Designing a minibinder against a bacterial peroxiredoxin

The surface this binder covers is a patch of beta strands and adjoining loops on a bacterial peroxiredoxin. All structures and binding outcomes here come from computation, not measurement.

Target sequence: MRKKKIIDGNKVSLQGIIVPADWDHKGNVVAYTLSTFDEKEYRIDPESENPSVVKFIGEKVFINGILIKKEHKSYLFVDTIWSF

Starting binder, 93 residues: MSEEERRARRRERALRRLVEELEGSRSPEEIARRMEEAAEELGLRVSPPPSPRGNPRNFLLYYIFRIRAYLARFPELDRLAEELLAIVEEKLR

Here is the predicted structure of the unmutated complex.
């Protein structure tokens, strides 16, 4: 049984497009990024990748989430997501 | 002419050129190169793809999605952006 993770980071509201960011050797997507309209990219935290994130690939989305710093990288933990 | 108008014209020209160039028969490797050139012309700052010697299809998808994300800022280009995506999908079959 996994413990509920406490998310420590800054709350953010961002807009952009969910895009595939990385692939395994078989061509399966293993990482996603939110590419914002001001040309920033936020790697999606894998623990917040849910069917809604995958469903919206390629669409304009609005995301409320938490920006987390891990080992000198920023990750976006997705709390809510919807298309517009 | 303002700086904003000059940038808007450059964006439209770059996108129209890319659409025109891709309508011909081209290999996935050539398409990826053209996409990279278009990103540079547009002034996009994109991270290098995960593997430059990896699957050319994934390399192409890397650029097309990022160009689409950039163009989403400019609704007047939505038609051209959708045309570009359709061409890339056809070429990837």
């Amino acid at each position: 049984m996994r413990k509920k993770k406490i998310i420590d980071g800054n709350k953010v509201s961002l807009q952009g497009i969910i895009v595939p960011a990385d692939w395994d050797h078989k061509g399966n997507v293993v990482a996603y990024t939110l590419s914002t309209f001001d040309e920033k990219e936020y790697r999606i935290d894998p623990e917040s990748e849910n069917p809604s994130v995958v469903k919206f690939i390629g669409e304009k989305v609005f995301i409320n989430g938490i920006l987390i710093k891990k080992e000198h990288k920023s990750y976006l933990f997705v709390d809510t997501i919807w298309s517009f | 002419m303002s700086e904003e108008e000059r940038r808007a014209r450059r964006r439209e020209r770059a996108l129209r050129r890319l659409v025109e160039e891709l309508e011909g028969s081209r290999s996935p490797e050539e398409i990826a190169r053209r996409m990279e050139e278009a990103a540079e012309e547009l002034g996009l700052r994109v991270s290098p793809p995960p593997s430059p010697r990896g699957n050319p299809r994934n390399f192409l998808l890397y650029y097309i999605f990022r160009i689409r994300a950039y163009l989403a800022r400019f609704p007047e280009l939505d038609r051209l952006a959708e045309e570009l995506l359709a061409i890339v999908e056809e070429k990837l079959r």

Each design is made from the current lead and compared with it, and its substitutions are kept only if it does better. Substituted positions always belong to the binder.

Q: Do N to Q at position 58 and F to G at position 65 hurt predicted binding?

A: No, they help, and this design becomes the current lead. The starting binder has no reliable placement on the target. Now Q58, in helix 3, rests against target W23 and V29, while G65, in the same helix, grazes target I17 and V19. Longer reach at 58 or less bulk at 65 may let the helix settle.

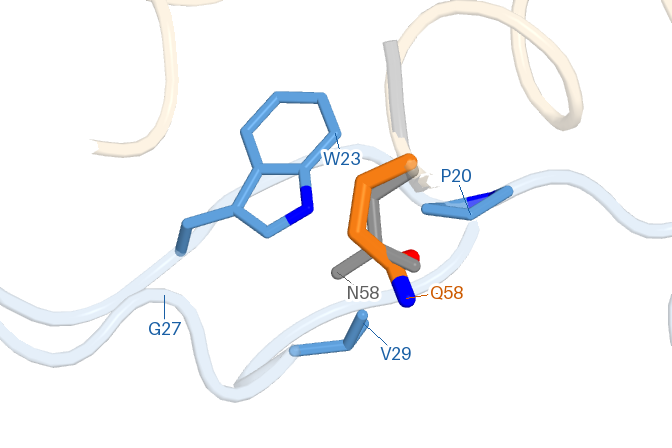
N to Q at position 58, with the old binder overlaid on the new pose, the old side chain gray, the new one orange, and target P20, W23, G27 and V29 blue. Only one of the repeated predictions is pictured each time, with dashes for its possible hydrogen bonds; a bond that most other predictions lack is treated as absent in the text.

Q: Is binding better or worse with Q to F at position 58, G to L at position 65 and R to L at position 68?

A: Predicted binding is far worse, with no dependable pose. In the lead, helix 3's R68 lies against target I17 and hydrogen-bonds to the backbone of target G58. Leucine cannot make that bond, and the larger residues at 58 and 65 may crowd the interface.

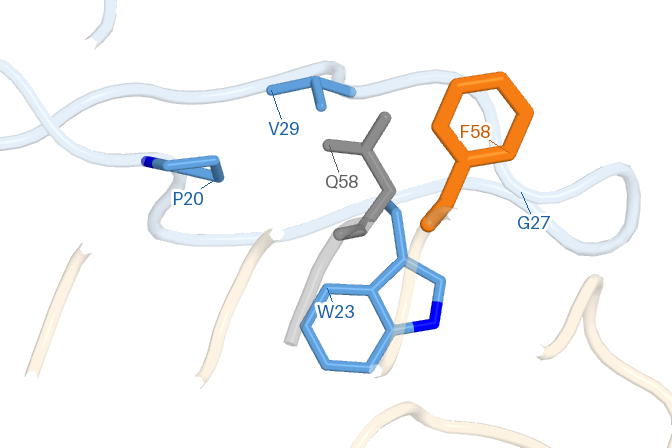
Q to F at position 58, near target P20, W23, G27 and V29.

Q: Can a design with R to Q at position 53, L to P at position 61 and A to L at position 69 out-bind the current lead?

A: No, it is predicted to fall far short, and its placement becomes uncertain. The lead's loop residue R53 only brushes target H25, but L61 meets target P20, and A69 sits against target S35 and F37. Proline could distort helix 3, and leucine may not fit where alanine does.

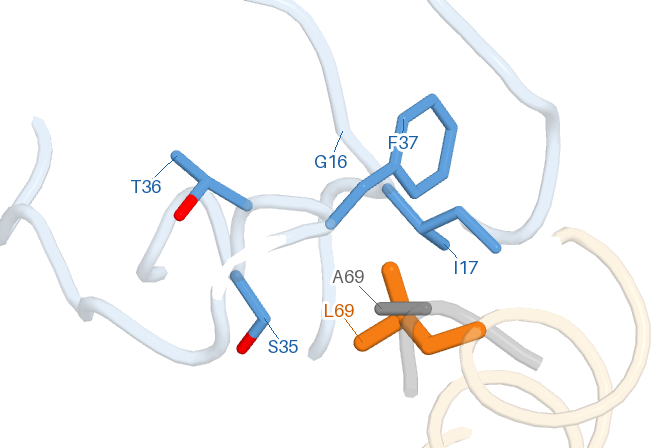
A to L at position 69, near target I17, S35, T36 and F37.

Q: What is the outcome of F to Q at position 59, R to K at position 66 and Y to Q at position 70?

A: Predicted binding is about the same, so the lead stays. Along helix 3, Q59 gives up the contact with target W23, and Q70 only skims target E39, where tyrosine packed. K66 loses a hydrogen bond to target S35 but keeps the salt bridge to target E41. New contacts, binder P50 on target A21 and binder R73 on target E39, may compensate.

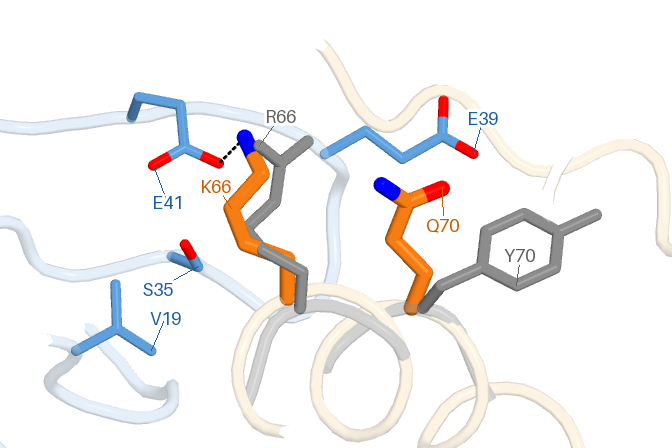
R to K at position 66 and Y to Q at position 70, near target V19, S35, E39 and E41.

Q: Do F to L at position 59, Y to W at position 62 and R to Q at position 68 hurt binding?

A: Yes, predicted binding suffers badly, and no clear pose emerges. The lead's F59 touches target W23, and Y62 lightly meets target V19 and P20. Tryptophan may be too large there, and glutamine may be too short to replace R68's backbone hydrogen bond.

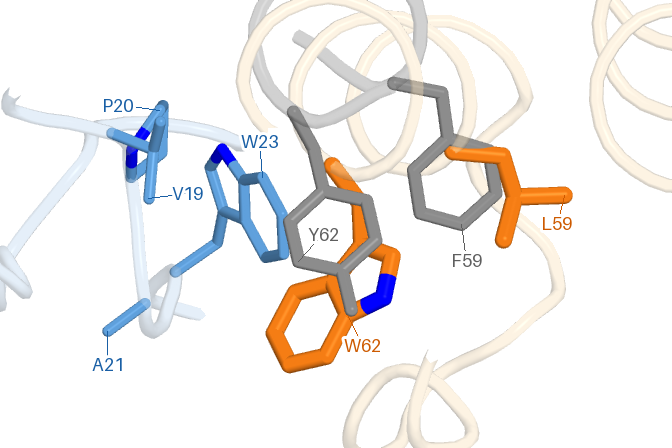
Y to W at position 62 and F to L at position 59, near target V19, P20, A21 and W23.

Q: Is binding better or worse with F to Y at position 59 and R to I at position 73?

A: It is predicted to be much worse, with no trustworthy placement. R73, in the loop after helix 3, lies on target F37 and forms a salt bridge with target E39 in the lead. Isoleucine removes that charge, while tyrosine adds a hydroxyl near target W23. Either could matter.

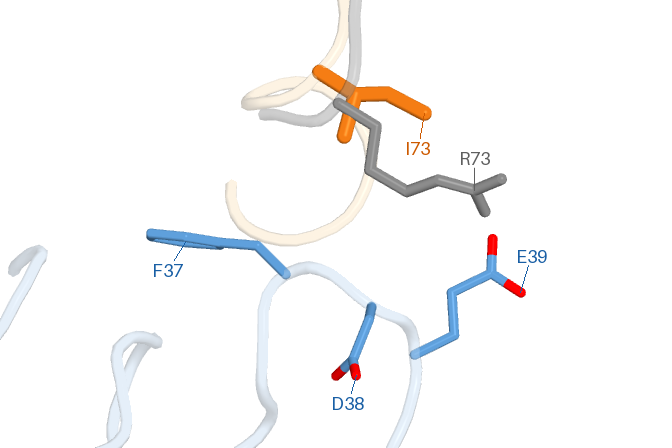
R to I at position 73, near target F37, D38 and E39.

Q: Can a design with R to I at position 53, Y to F at position 62 and A to V at position 69 out-bind the current lead?

A: No, it falls short in the prediction and lacks a reliable pose. The lead's R53 and Y62 make only light contact, so suspicion falls on branched valine crowding target S35 and F37, though nothing isolates it.

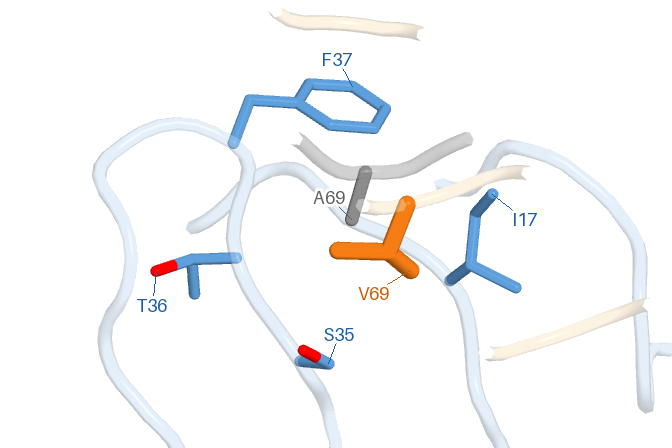
A to V at position 69, near target I17, S35, T36 and F37.

Q: What is the outcome of P to A at position 52, Y to F at position 62 and L to A at position 71?

A: Predicted binding improves greatly, making this the current lead. Loop position 52, previously without steady contact, now packs on target W23. So does F62, where tyrosine only grazed target V19 and P20. Position 71 stays off the interface. Nonpolar groups around the tryptophan ring plausibly help, although F62 also appears in the previous, weaker design.

The pose shifts too. Binder R11 gains a salt bridge to target E39, V46 meets target E41, and S51 hydrogen-bonds to target D22. Binder N55, L61 and R66 lose their contacts with target G27, P20 and S35, respectively.

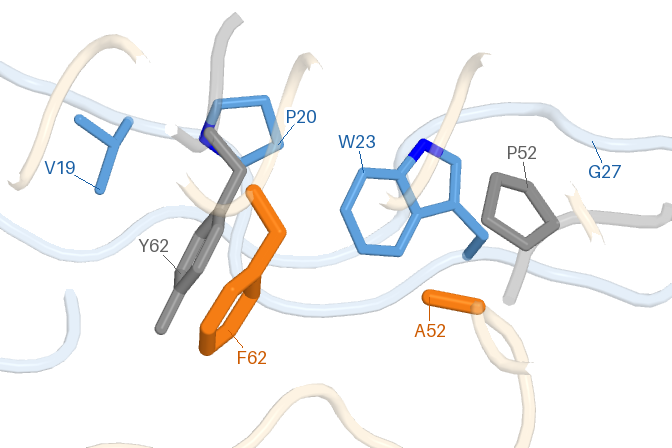
Y to F at position 62 and P to A at position 52, near target V19, P20, W23 and G27.

Q: Do A to G at position 8, L to V at position 60 and Y to Q at position 70 hurt binding?

A: No, they improve predicted binding, and this design becomes the current lead. Positions 8, in helix 1, and 60, in helix 3, make no steady target contact before or after. Q70 keeps tyrosine's packing on target E39 and adds a hydrogen bond, since its amide suits a carboxylate. That may explain the gain, though Q70 made no such bond in the earlier pose.

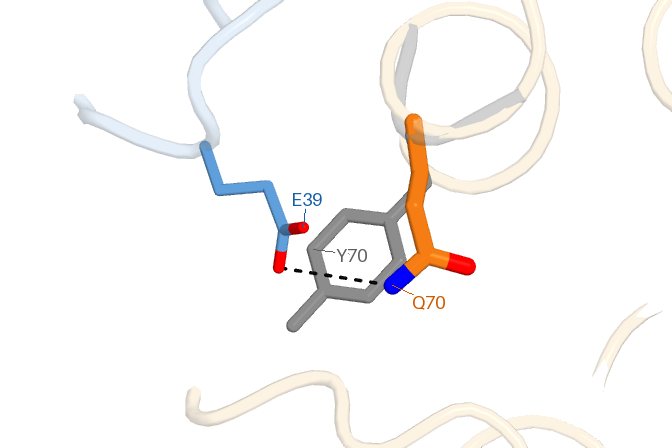
Y to Q at position 70, beside target E39.

Q: Is binding better or worse with P to Y at position 49, A to H at position 52 and R to W at position 68?

A: Far worse, by prediction, and the pose is no longer dependable. The lead's loop holds P49 against target D22 and W23, and A52 against W23. Larger rings may not fit there, and tryptophan is unlikely to reproduce R68's bond to the target backbone.

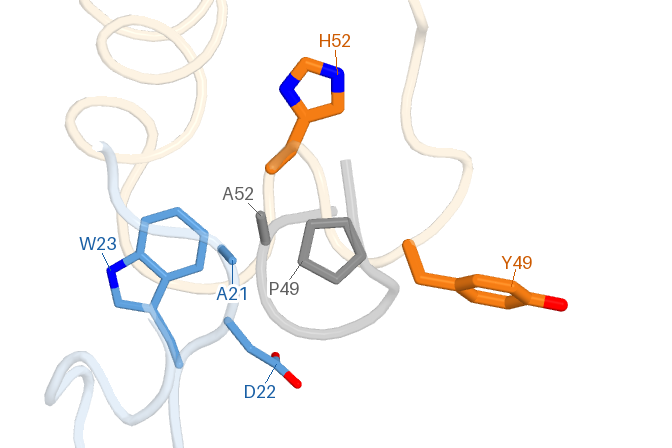
P to Y at position 49 and A to H at position 52, overlaid on the earlier design's pose near target A21, D22 and W23.

Q: Can a design with P to Y at position 49, A to K at position 72 and R to H at position 73 out-bind the current lead?

A: No, it is predicted to fall well short, without a convincing pose. Besides replacing the loop proline, it changes both residues resting on target F37. Lysine at 72 may also bring unwelcome positive charge near target K60.

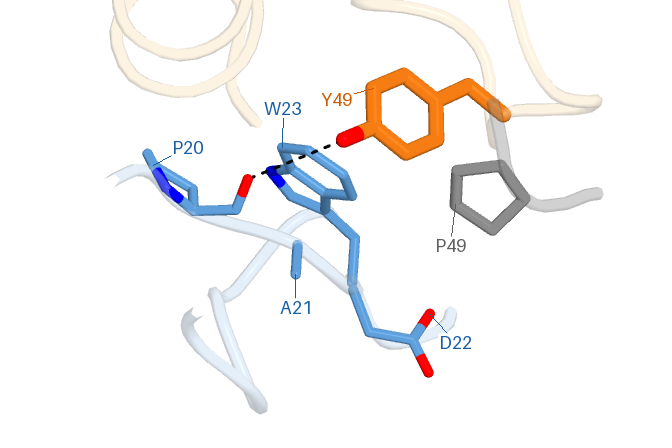
P to Y at position 49, near target P20, A21, D22 and W23.

Q: What is the outcome of F to I at position 62 and A to D at position 69?

A: Predicted binding is severely impaired, and placement is uncertain. Isoleucine lacks the ring that F62 sets against target W23. Aspartate puts a charge where A69 nestles against target I17 and S35, probably a costly place to bury one.

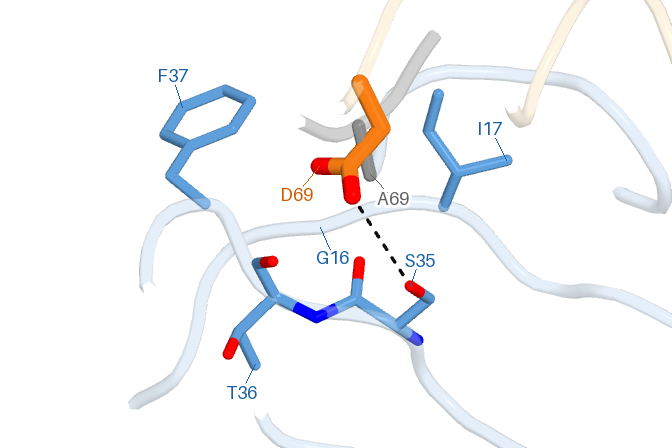
A to D at position 69, near target I17, S35, T36 and F37.

Q: Do R to Y at position 11, S to G at position 51 and Q to R at position 70 hurt binding?

A: Yes, predicted binding suffers greatly. In helix 1, Y11 trades a salt bridge to target E39 for a hydrogen bond, while R70 touches E39 without glutamine's bond. G51 loses serine's hydrogen bonds to target D22 and the W23 backbone. A new salt bridge from binder R73 to E39 apparently cannot compensate.

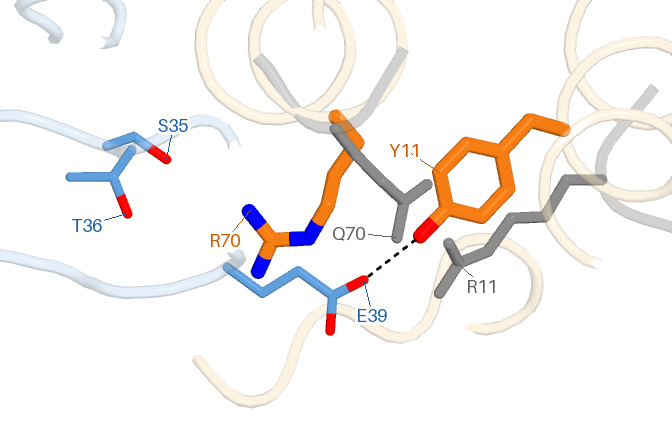
Q to R at position 70 and R to Y at position 11, near target S35, T36 and E39.

Q: Is binding better or worse with A to M at position 72 and D to E at position 78?

A: Worse; predicted binding drops. At 72, methionine keeps alanine's contact with target F37 and also reaches target G16, K60 and F84. In helix 4, E78 preserves the salt bridge to K60. The contacts do not explain the drop.

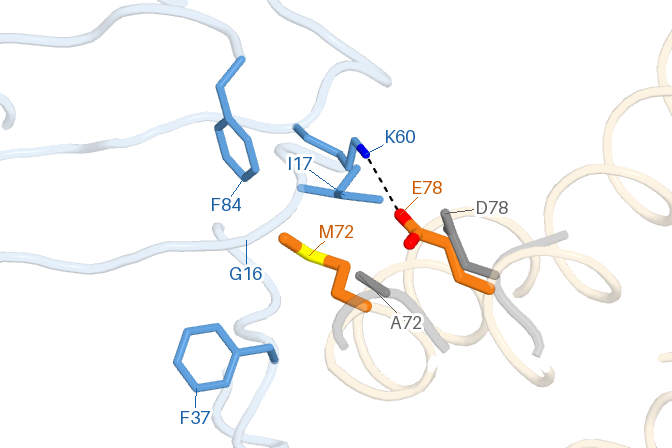
A to M at position 72 and D to E at position 78, near target G16, F37, K60 and F84.

Q: Can a design with V to P at position 46, Q to N at position 58 and Q to Y at position 70 out-bind the current lead?

A: No, it falls far short in the prediction. Loop residue P46 loses valine's contact with target E41, the shorter N58 leaves target W23 and merely brushes V29, and Y70 touches target E39 without a hydrogen bond. This fits a preference for both glutamines, without separating their effects from proline's.

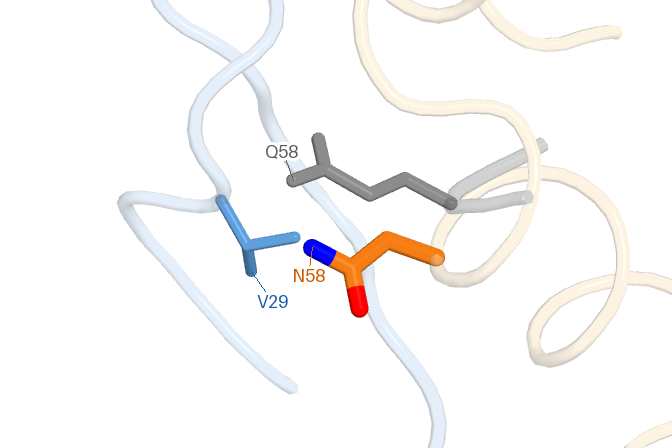
Q to N at position 58, with the old binder overlaid on the new pose near target V29.

Q: What is the outcome of R to H at position 66 and A to M at position 69?

A: Predicted binding is greatly impaired. The lead's R66 packs on target V19, hydrogen-bonds to the P20 backbone and forms a salt bridge with E41, whereas the shorter, mostly neutral histidine only skims V19. M69 adds contacts with target T36 and F37. The pose shifts, and the loop gains contacts around target W23 to H25, but binder R11 and V46 lose target E39 and E41. Methionine's bulk may contribute to that displacement.

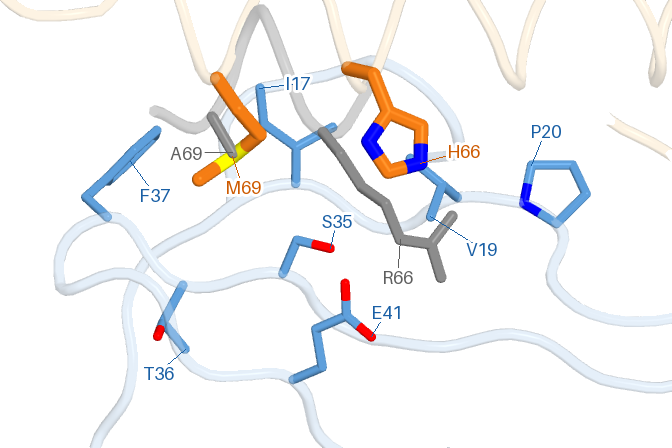
A to M at position 69 and R to H at position 66, near target V19, S35, F37 and E41.

Q: Do P to K at position 49, A to S at position 69 and A to H at position 72 hurt binding?

A: Yes, predicted binding suffers heavily. K49 swaps proline's packing for a salt bridge with target D22. S69 hydrogen-bonds to target S35 but leaves I17, and H72 adds a hydrogen bond to target K60. As the pose shifts, binder S51 loses its bonds to target D22 and W23, and V46 leaves target E41. The new polar contacts seem a poor exchange.

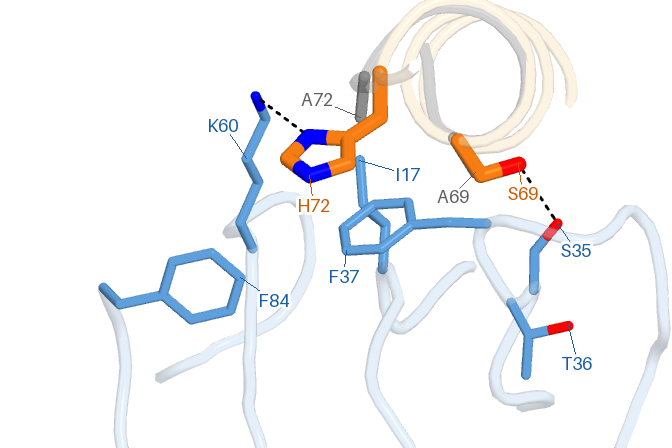
A to S at position 69 and A to H at position 72, near target I17, S35, F37 and K60.

The best design overall is the current lead, carrying G8, A52, Q58, V60, F62, G65, Q70 and A71. Its modelled interface is confident, and it is predicted to bind far better than the start.

Final sequence: MSEEERRGRRRERALRRLVEELEGSRSPEEIARRMEEAAEELGLRVSPPPSARGNPRQFVLFYIGRIRAQAARFPELDRLAEELLAIVEEKLR

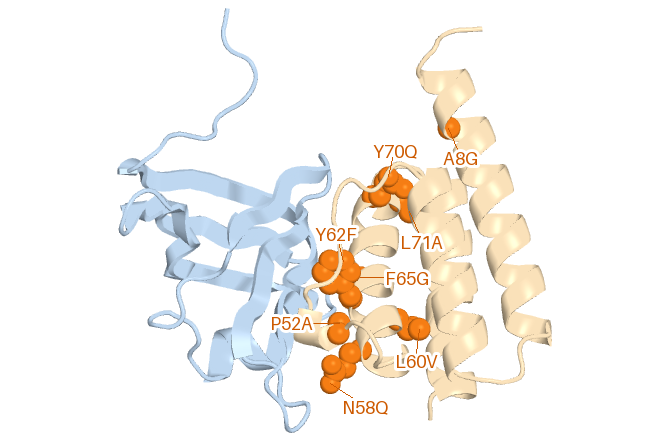
The whole final complex, with the target pale blue, the binder pale orange, and side chains that differ from the start as orange spheres.

What does this target want from a binder? The predictions favor enclosing target W23 with compact loop residues P49 and A52, the long Q58 and the aromatic F62, while S51 hydrogen-bonds to target D22 and the W23 backbone. For the acidic residues, they favor R11 and Q70 at target E39, and positively charged R66 with nonpolar V46 at target E41. R68 reaches across target I17 to the G58 backbone, and acidic D78 pairs with target K60. Small alanines suit 69, against target I17 and S35, and 72, which shares target F37 with R73.

The predictions disfavor added bulk or polarity at 69 and 72, large side chains at 49 and 52, and losing R68 or the positive charge at 66. Because the substitutions come in groups, these preferences remain inferences, but extra contacts alone do not ensure better predicted binding.